Side-chain replacements in an antibody Fv against a Tsuneonella carrier domain-containing protein

The target is a carrier domain-containing protein from Tsuneonella: MLESVGLGGDGDEAIAIENAFARFGVDVPIEDAPKWVTVGDVWSSLCRIVPRAPDQPDAFLRFCTALACESSVDPRLVDQDSRLLV

The starting Fv, numbered sequentially along each chain, is: VH: QVQLLESGGKLVKPGGSLRLSCAASGFTFSKNLMIWIRQAPGKGLEWISYITYSSKRIIYADSLMGRFTISRDNAKNSLYLQMNSLRTEDTAVYYCARRESRDPDGRIVFGRLQHWGQGTLVTVSS VL: DIVMTQSPLSLPVTPGEPASISCRSSQSRLYSSGSRLLEWYLQKPGQSPQLLIYLVSNRASGVPDRFSGSGSGTDFTLKISRVEAEDAGVYYCMQSSRGIATFGGGTKVEIK

Co-folded model of the target and the binder:
Amino acid sequence: MLESVGLGGDGDEAIAIENAFARFGVDVPIEDAPKWVTVGDVWSSLCRIVPRAPDQPDAFLRFCTALACESSVDPRLVDQDSRLLV
Amino acid sequence: QVQLLESGGKLVKPGGSLRLSCAASGFTFSKNLMIWIRQAPGKGLEWISYITYSSKRIIYADSLMGRFTISRDNAKNSLYLQMNSLRTEDTAVYYCARRESRDPDGRIVFGRLQHWGQGTLVTVSS
Amino acid sequence: DIVMTQSPLSLPVTPGEPASISCRSSQSRLYSSGSRLLEWYLQKPGQSPQLLIYLVSNRASGVPDRFSGSGSGTDFTLKISRVEAEDAGVYYCMQSSRGIATFGGGTKVEIK
């Protein structure tokens, strides 16, 4: 388990989150942003908007790949308890 | 008070090069995304590039075709735009702008451009 | 990819009268439901652009309540309930997506 996705500190976390939701064809739910601390928090927001997202092939890995595209983190090591920010 | 001041705009010939600077003050420059936007005379606004805090992520508009390079020096509170292979269609006022990524409470902010510089004019003509 | 189309291109207005500016986004091909990352800017003569509205309908700090934004999907509107002389300038809509900003072509508001 990684402690953090490695976002934050470079200012591009909003873009990374936009990319992750765009991977599933939806806009970012800006109203949820104040409660986002972990990858699981953002993933839960996606699953509320796209209820069948967990049923897609490799859905969580695809989501984490989009979140981590701006860092050197291996998205396969990310889980729902991983923090978004360092 | 937040200030952004562009400089370096001048008359250059097609094919030439020019480096623009943007001096920042009144905020923590190293904690702000920075953006270049241009406006051709009598025309609308065109976003051209942005750069993250540590320069790890940089995006350019496709219309630049690899001719421009954005950079920053956080120790000098300065943003730069190196422009090469200049063309007449690059004639414009060039603005720098800041984009906060966090509010004062540390929450993620989805972007808006509240502070712009006054612009510097680049003229590309023979 | 994204094209932002504004209308009208020019809008002469008598002081005290309302004004309405439309902005249409082509971006529905990127998102199934459109995007709320839609902003309005005013560029007064000889000045840099200034933010008026963000997230479709939120006024930026210091913007008078005579300015209002609305819309959803691909169609957005900026309204000025009673135009004042200082409102003259060019209005731009802008939609951002993953760090890329696309501006509309502008609407020039002239005070008659």

All structures and binding outcomes here are computed predictions rather than measurements.

The first variant, heavy Ser54 to Lys with heavy Gln114 to Glu, scores above the starting design. Lys54 keeps the backbone hydrogen bond to target Asp10 but gives up the one made by the serine hydroxyl, and position 114 has no stable contact before or after. The contacts do not explain the gain. Both replacements are carried forward in the incumbent, the best design so far.

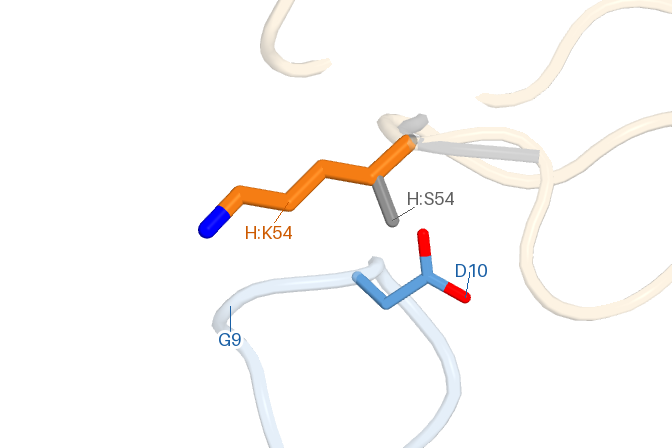
Heavy Ser54 to Lys beside target Gly9 and Asp10, with the old side chain gray, the new one orange and target residues blue. Throughout, dashed lines are the polar contacts of just the one model drawn; a bond that most other predictions lack is treated as absent in the text.

Light Tyr31 to Lys with light Arg98 to Leu ranks far lower than the incumbent. Tyr31 rests against target Val26, whereas the lysine finds no lasting partner. Leu98 preserves the arginine's contacts with target Glu18 and Asn19. Lost aromatic packing or the removal of a positive charge beside Glu18 could account for the drop.

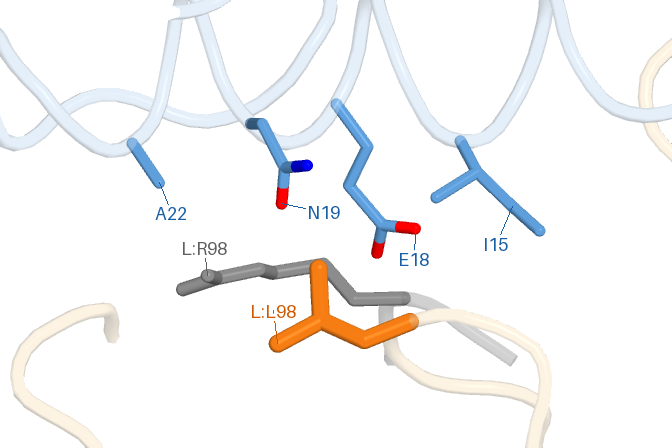
Light Arg98 to Leu near target Glu18 and Asn19.

Light Tyr31 to Trp with light Ser35 to His scores about level with the incumbent, which is retained. The tryptophan loses the contact with target Val26, while the histidine hydrogen-bonds to target Asp27, which the serine only grazes. The two effects may cancel.

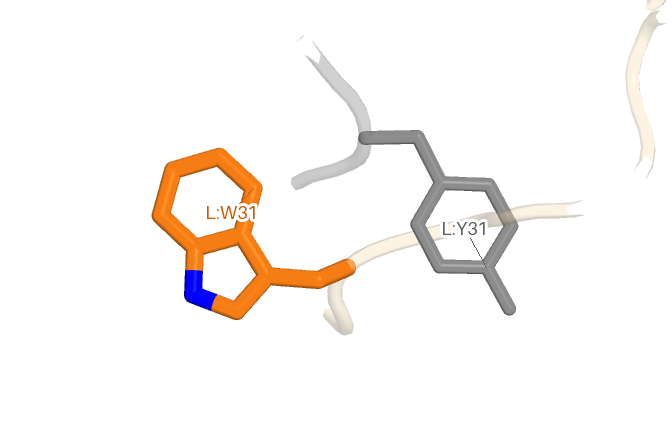
Light Tyr31 to Trp, with the old binder overlaid on the new pose and no target residue near enough to draw.

With heavy Lys56 to Glu and heavy Arg102 to Tyr, the Fv is predicted to bind more weakly. Glu56 puts a negative charge next to target Asp10. Tyr102 still touches target Leu85 but exchanges a salt bridge to target Glu13 for a hydrogen bond and packing. Both replacements remove positive charge facing an acidic surface, a plausible cause of the decline.

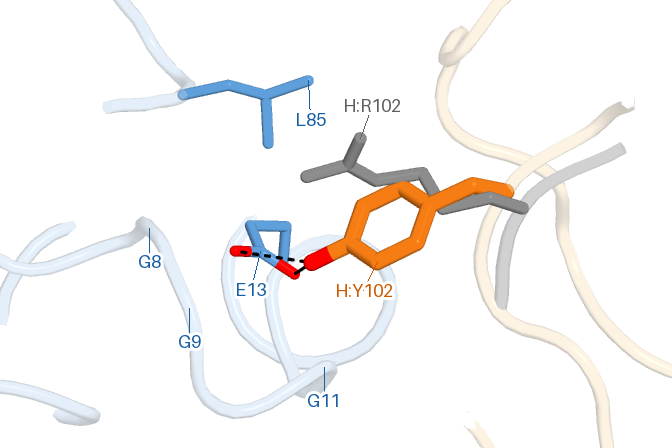
Heavy Arg102 to Tyr beside target Glu13 and Leu85.

Heavy Asn32 to Ser with heavy Glu100 to Arg ranks higher and becomes the incumbent. Neither original residue holds a steady contact. Now Arg100, in CDR-H3, forms a salt bridge with target Asp10, Ser32 lightly touches the same aspartate, and heavy Lys31 gains a backbone hydrogen bond to it. Reversing the charge near this carboxylate probably helps, although its effect cannot be separated from that of the smaller serine.

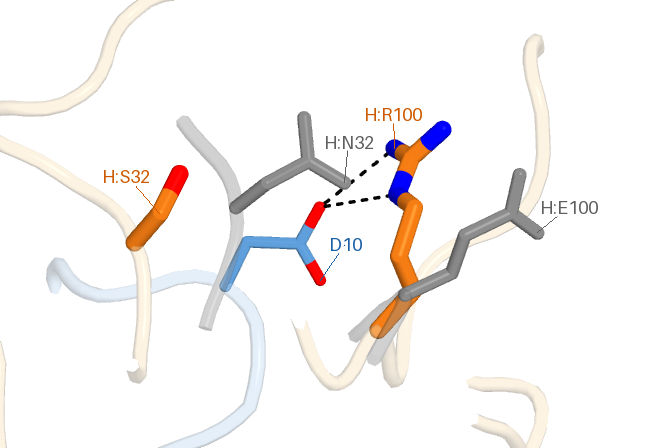
Heavy Glu100 to Arg and Asn32 to Ser around target Asp10.

The variant combining heavy Leu33 to Phe and light Arg36 to Phe is inferior by the score. Phe33 reproduces the leucine's contacts with target Asp10, Gly11 and Ile15. Phe36, however, loses the salt bridge to target Glu31 and scarcely reaches target Ile30, making the light-chain replacement the more evident suspect.

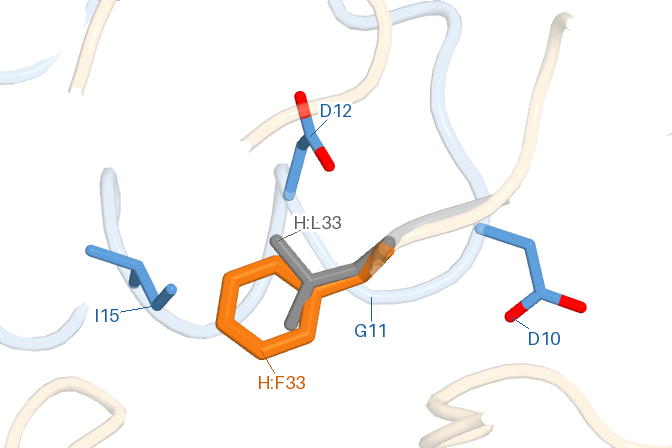
Heavy Leu33 to Phe near target Asp10, Gly11 and Ile15.

Heavy Ser101 to Asn with heavy Ile108 to Met scores far below the incumbent. Asn101 keeps the hydrogen bonds to target Asp10 and Gly11 but loses the one to Glu13, and Met108 leans on target Ile17 instead of Leu85. Neighbouring heavy-chain contacts with target Gly9 and Asp10 also disappear, suggesting that the longer side chains disturb the fit of this loop.

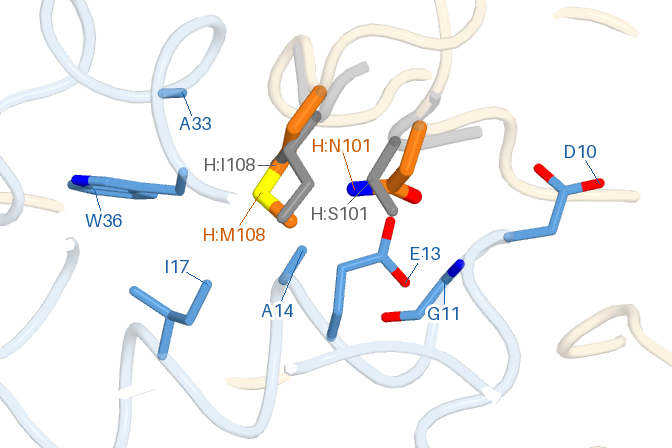
Heavy Ile108 to Met and Ser101 to Asn among target Gly11, Glu13, Ile17 and Ala33.

Pairing heavy Leu33 to Lys with heavy Ser101 to Asn gives much weaker predicted binding. Lys33 gains salt bridges to target Asp12 and Glu13 but loses its backbone hydrogen bond to Asp10, and Asn101 retains none of the serine's hydrogen bonds. Added charge pairing apparently cannot make up for a close fit to the target loop.

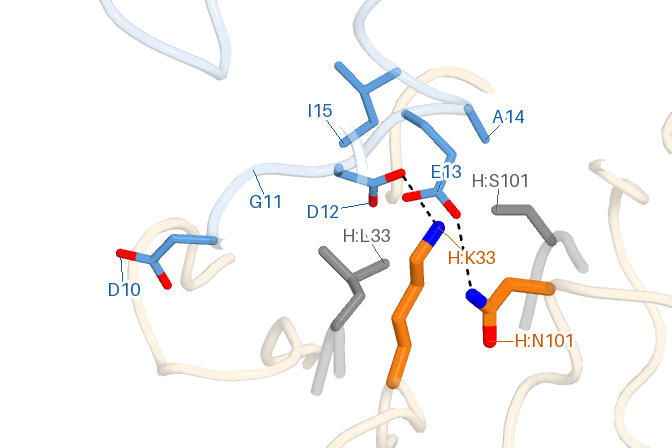
Heavy Leu33 to Lys and Ser101 to Asn along target Asp10 to Ile15.

Heavy Thr52 to Tyr with heavy Phe110 to Ile ranks far lower. In the incumbent, Thr52 lies against target Asp12 and Glu70, and Phe110 fills a largely hydrophobic site that includes target Ala14, Ile17, Val28, Ile30, Ala33 and Trp36. The variant cannot be placed reliably on the target, so crowding by the tyrosine and poor filling by the isoleucine remain conjectures.

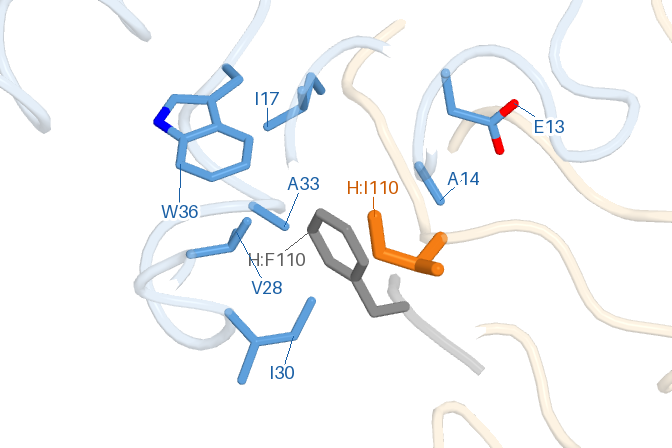
Heavy Phe110 to Ile with target Ile17, Val28, Ile30 and Trp36.

When the replacements are heavy Thr52 to Lys and heavy Phe110 to Met, the variant scores far below the incumbent. Its pose is again too uncertain for contacts to be assigned. A flexible methionine may be a poor substitute for the flat phenyl ring, but the lysine could also contribute.

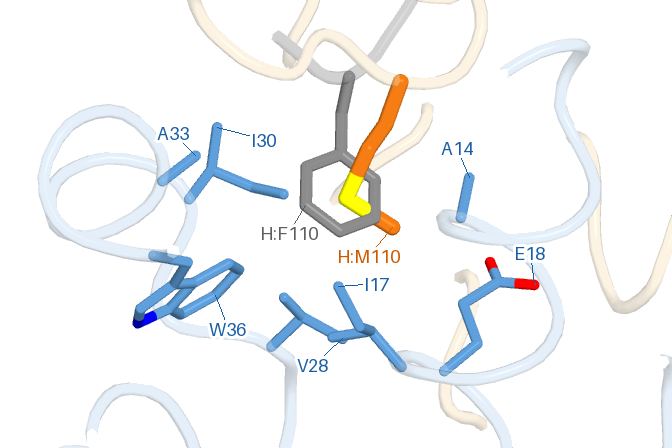
Heavy Phe110 to Met with target Ala14, Ile17, Val28 and Trp36.

Heavy Arg99 to Leu with heavy Arg102 to Tyr is greatly inferior by the score. Position 99 loses only glancing contacts. Arg102, in this incumbent, hydrogen-bonds to target Leu7, Gly9 and Asp10 and forms a salt bridge with Glu13, whereas the tyrosine reaches only target Glu13 and Leu85. The looser hold on the loop and the loss of positive charge are both likely costs.

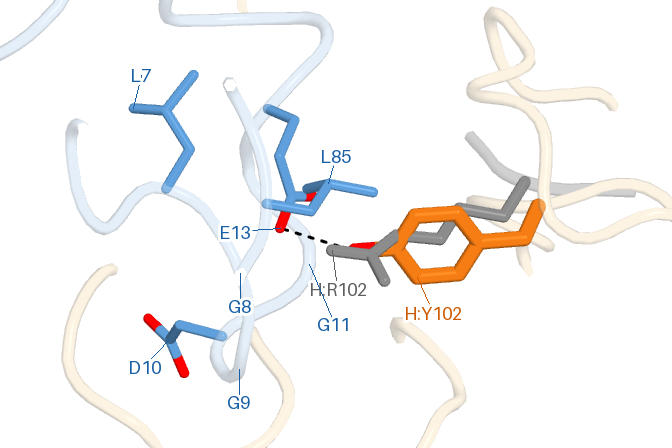
Heavy Arg102 to Tyr beside target Leu7, Gly9, Asp10 and Glu13.

A variant carrying heavy Leu33 to Arg and light Arg36 to Lys is predicted to bind far more weakly. Arg33 forfeits the backbone hydrogen bond to target Asp10 and the packing against target Ile15. Lys36, though still positive, does not maintain the salt bridge to target Glu31. Side-chain shape and reach therefore seem to matter as well as charge.

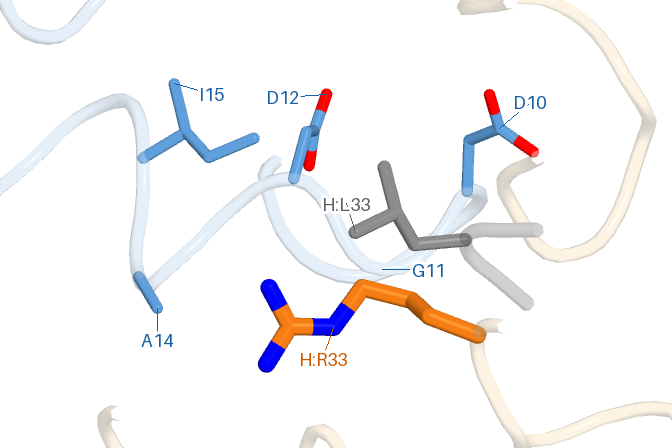
Heavy Leu33 to Arg near target Asp10, Gly11, Ala14 and Ile15.

Heavy Ile108 to Val with light Gly99 to Asn ranks much lower. The shorter valine no longer reaches target Ala33. Asn99 adds a hydrogen bond to the backbone of target Gly11, yet heavy Leu33 and Tyr50 both lose contact with target Ile15. A side chain in place of glycine may push these surfaces apart.

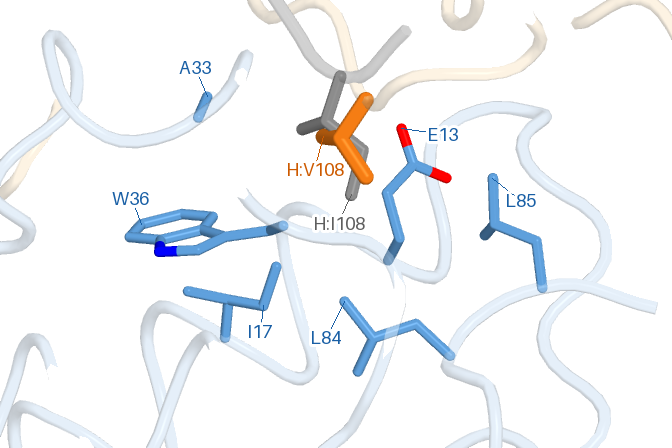
Heavy Ile108 to Val among target Glu13, Ala33 and Leu85.

Together, heavy Tyr50 to Trp and heavy Arg102 to Tyr score far below the incumbent. Either ring at position 50 lies against target Ile15, but Tyr102 again lacks the arginine's hydrogen bonds to the target loop and its salt bridge to Glu13. A decline with three different partner replacements implicates Tyr102, although it is never tested alone.

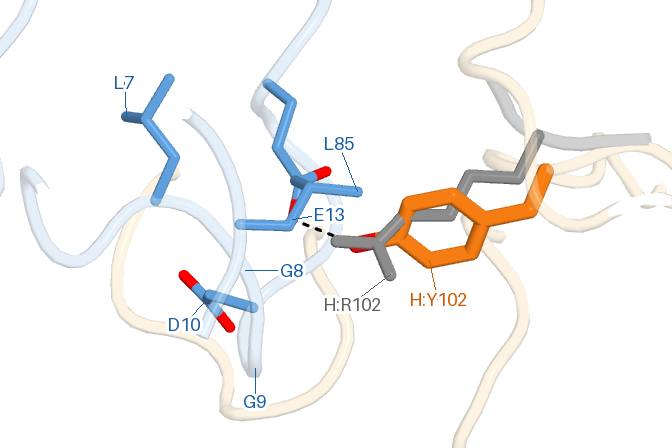
Heavy Arg102 to Tyr with target Leu7 to Asp10, Glu13 and Leu85.

Heavy Thr52 to Lys with heavy Arg107 to Met ranks lower. Lys52 forms salt bridges with target Asp12 and Glu70, and Met107 touches target Ala33 as well as Pro34. Heavy Leu33, however, comes away from target Gly11 and Ile15, which may outweigh these gains. Because Lys52 permits a defined pose here, the earlier uncertain pose with Lys52 and Met110 more probably reflects the loss of Phe110.

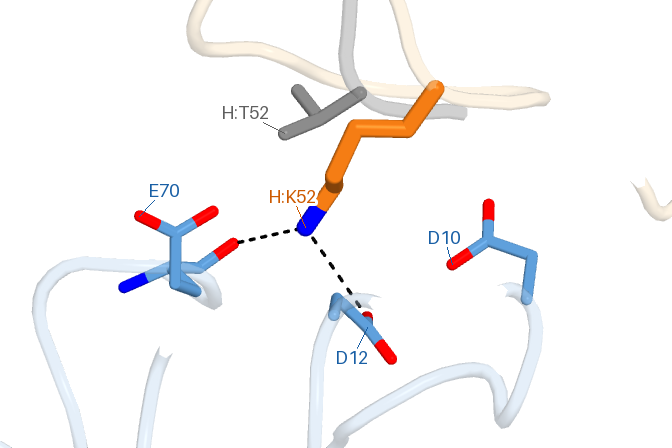
Heavy Thr52 to Lys near target Asp10, Asp12 and Glu70.

With heavy Tyr53 to Trp and heavy Ser101 to Thr, the Fv is predicted to bind more tightly, and both replacements are kept. The tyrosine lies against target Gly8, Gly9 and Asp12; the larger tryptophan covers target Leu7, Gly8 and Val86 and hydrogen-bonds to Asp12 and the Gly6 backbone. Thr101 loses a backbone hydrogen bond to target Asp10 but preserves the bonds to Gly11 and Glu13 and adds packing against Gly11 and Ala14. Either the broader ring or the extra methyl group beside a retained hydroxyl may improve the fit.

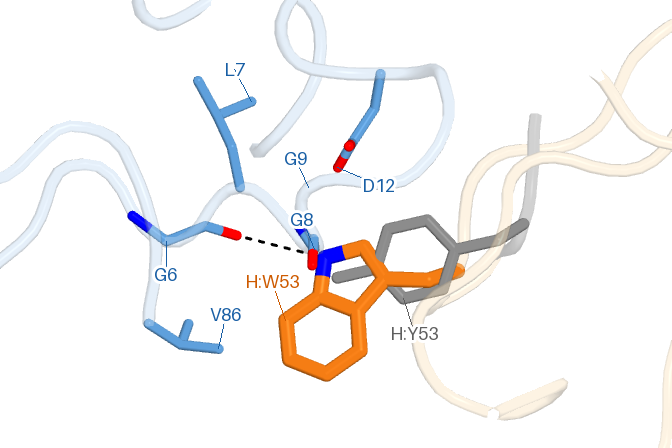
Heavy Tyr53 to Trp beside target Gly6, Leu7, Gly8, Asp12 and Val86.

This variant is the best overall and ranks far higher than the starting design, with a confidently predicted interface. It carries Ser32, Trp53, Lys54, Arg100, Thr101 and Glu114 in the heavy chain, and its light chain is unchanged: VH: QVQLLESGGKLVKPGGSLRLSCAASGFTFSKSLMIWIRQAPGKGLEWISYITWKSKRIIYADSLMGRFTISRDNAKNSLYLQMNSLRTEDTAVYYCARRRTRDPDGRIVFGRLEHWGQGTLVTVSS VL: DIVMTQSPLSLPVTPGEPASISCRSSQSRLYSSGSRLLEWYLQKPGQSPQLLIYLVSNRASGVPDRFSGSGSGTDFTLKISRVEAEDAGVYYCMQSSRGIATFGGGTKVEIK

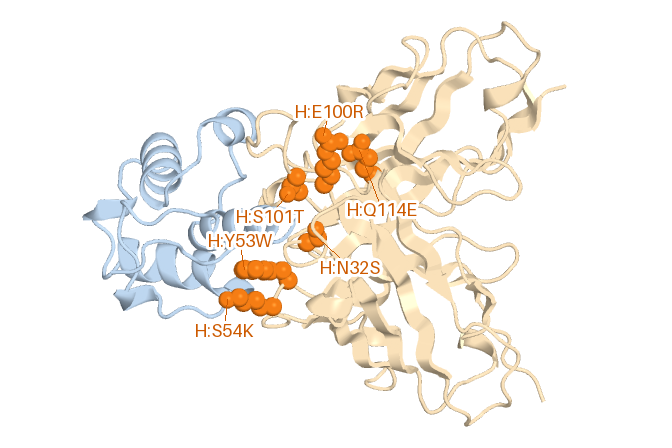
The whole final complex, with the target pale blue, the binder pale orange and side chains that differ from the start as orange spheres.

The predictions favor a binder that fits closely around the target's glycine-rich, acidic stretch from Gly6 to Glu13. In the heavy chain, this means a small polar residue at 32, leucine at 33, a large aromatic at 53, a small hydroxyl-bearing residue at 101 and arginine at 102. Heavy Phe110 and Ile108 cover the adjacent hydrophobic surface, and heavy Tyr50 meets target Ile15. Arginines supply the salt bridges: heavy Arg98 to target Asp10, heavy Arg57 to target Glu70, and light Arg36 to target Glu31. Heavy Lys54, Arg100 and Glu114 have no steady contact in the final model, so their roles are uncertain.

Since all replacements come in pairs, preferences at single positions are inferences. Within that limit, the predictions disfavor removing positive charge that faces target carboxylates, giving up the ring at heavy 110, altering the isoleucine at heavy 108, and placing asparagine at heavy 101 or light 99. They also disfavor long basic side chains at heavy 33 or 52, where even new salt bridges come with lost contacts along the target loop.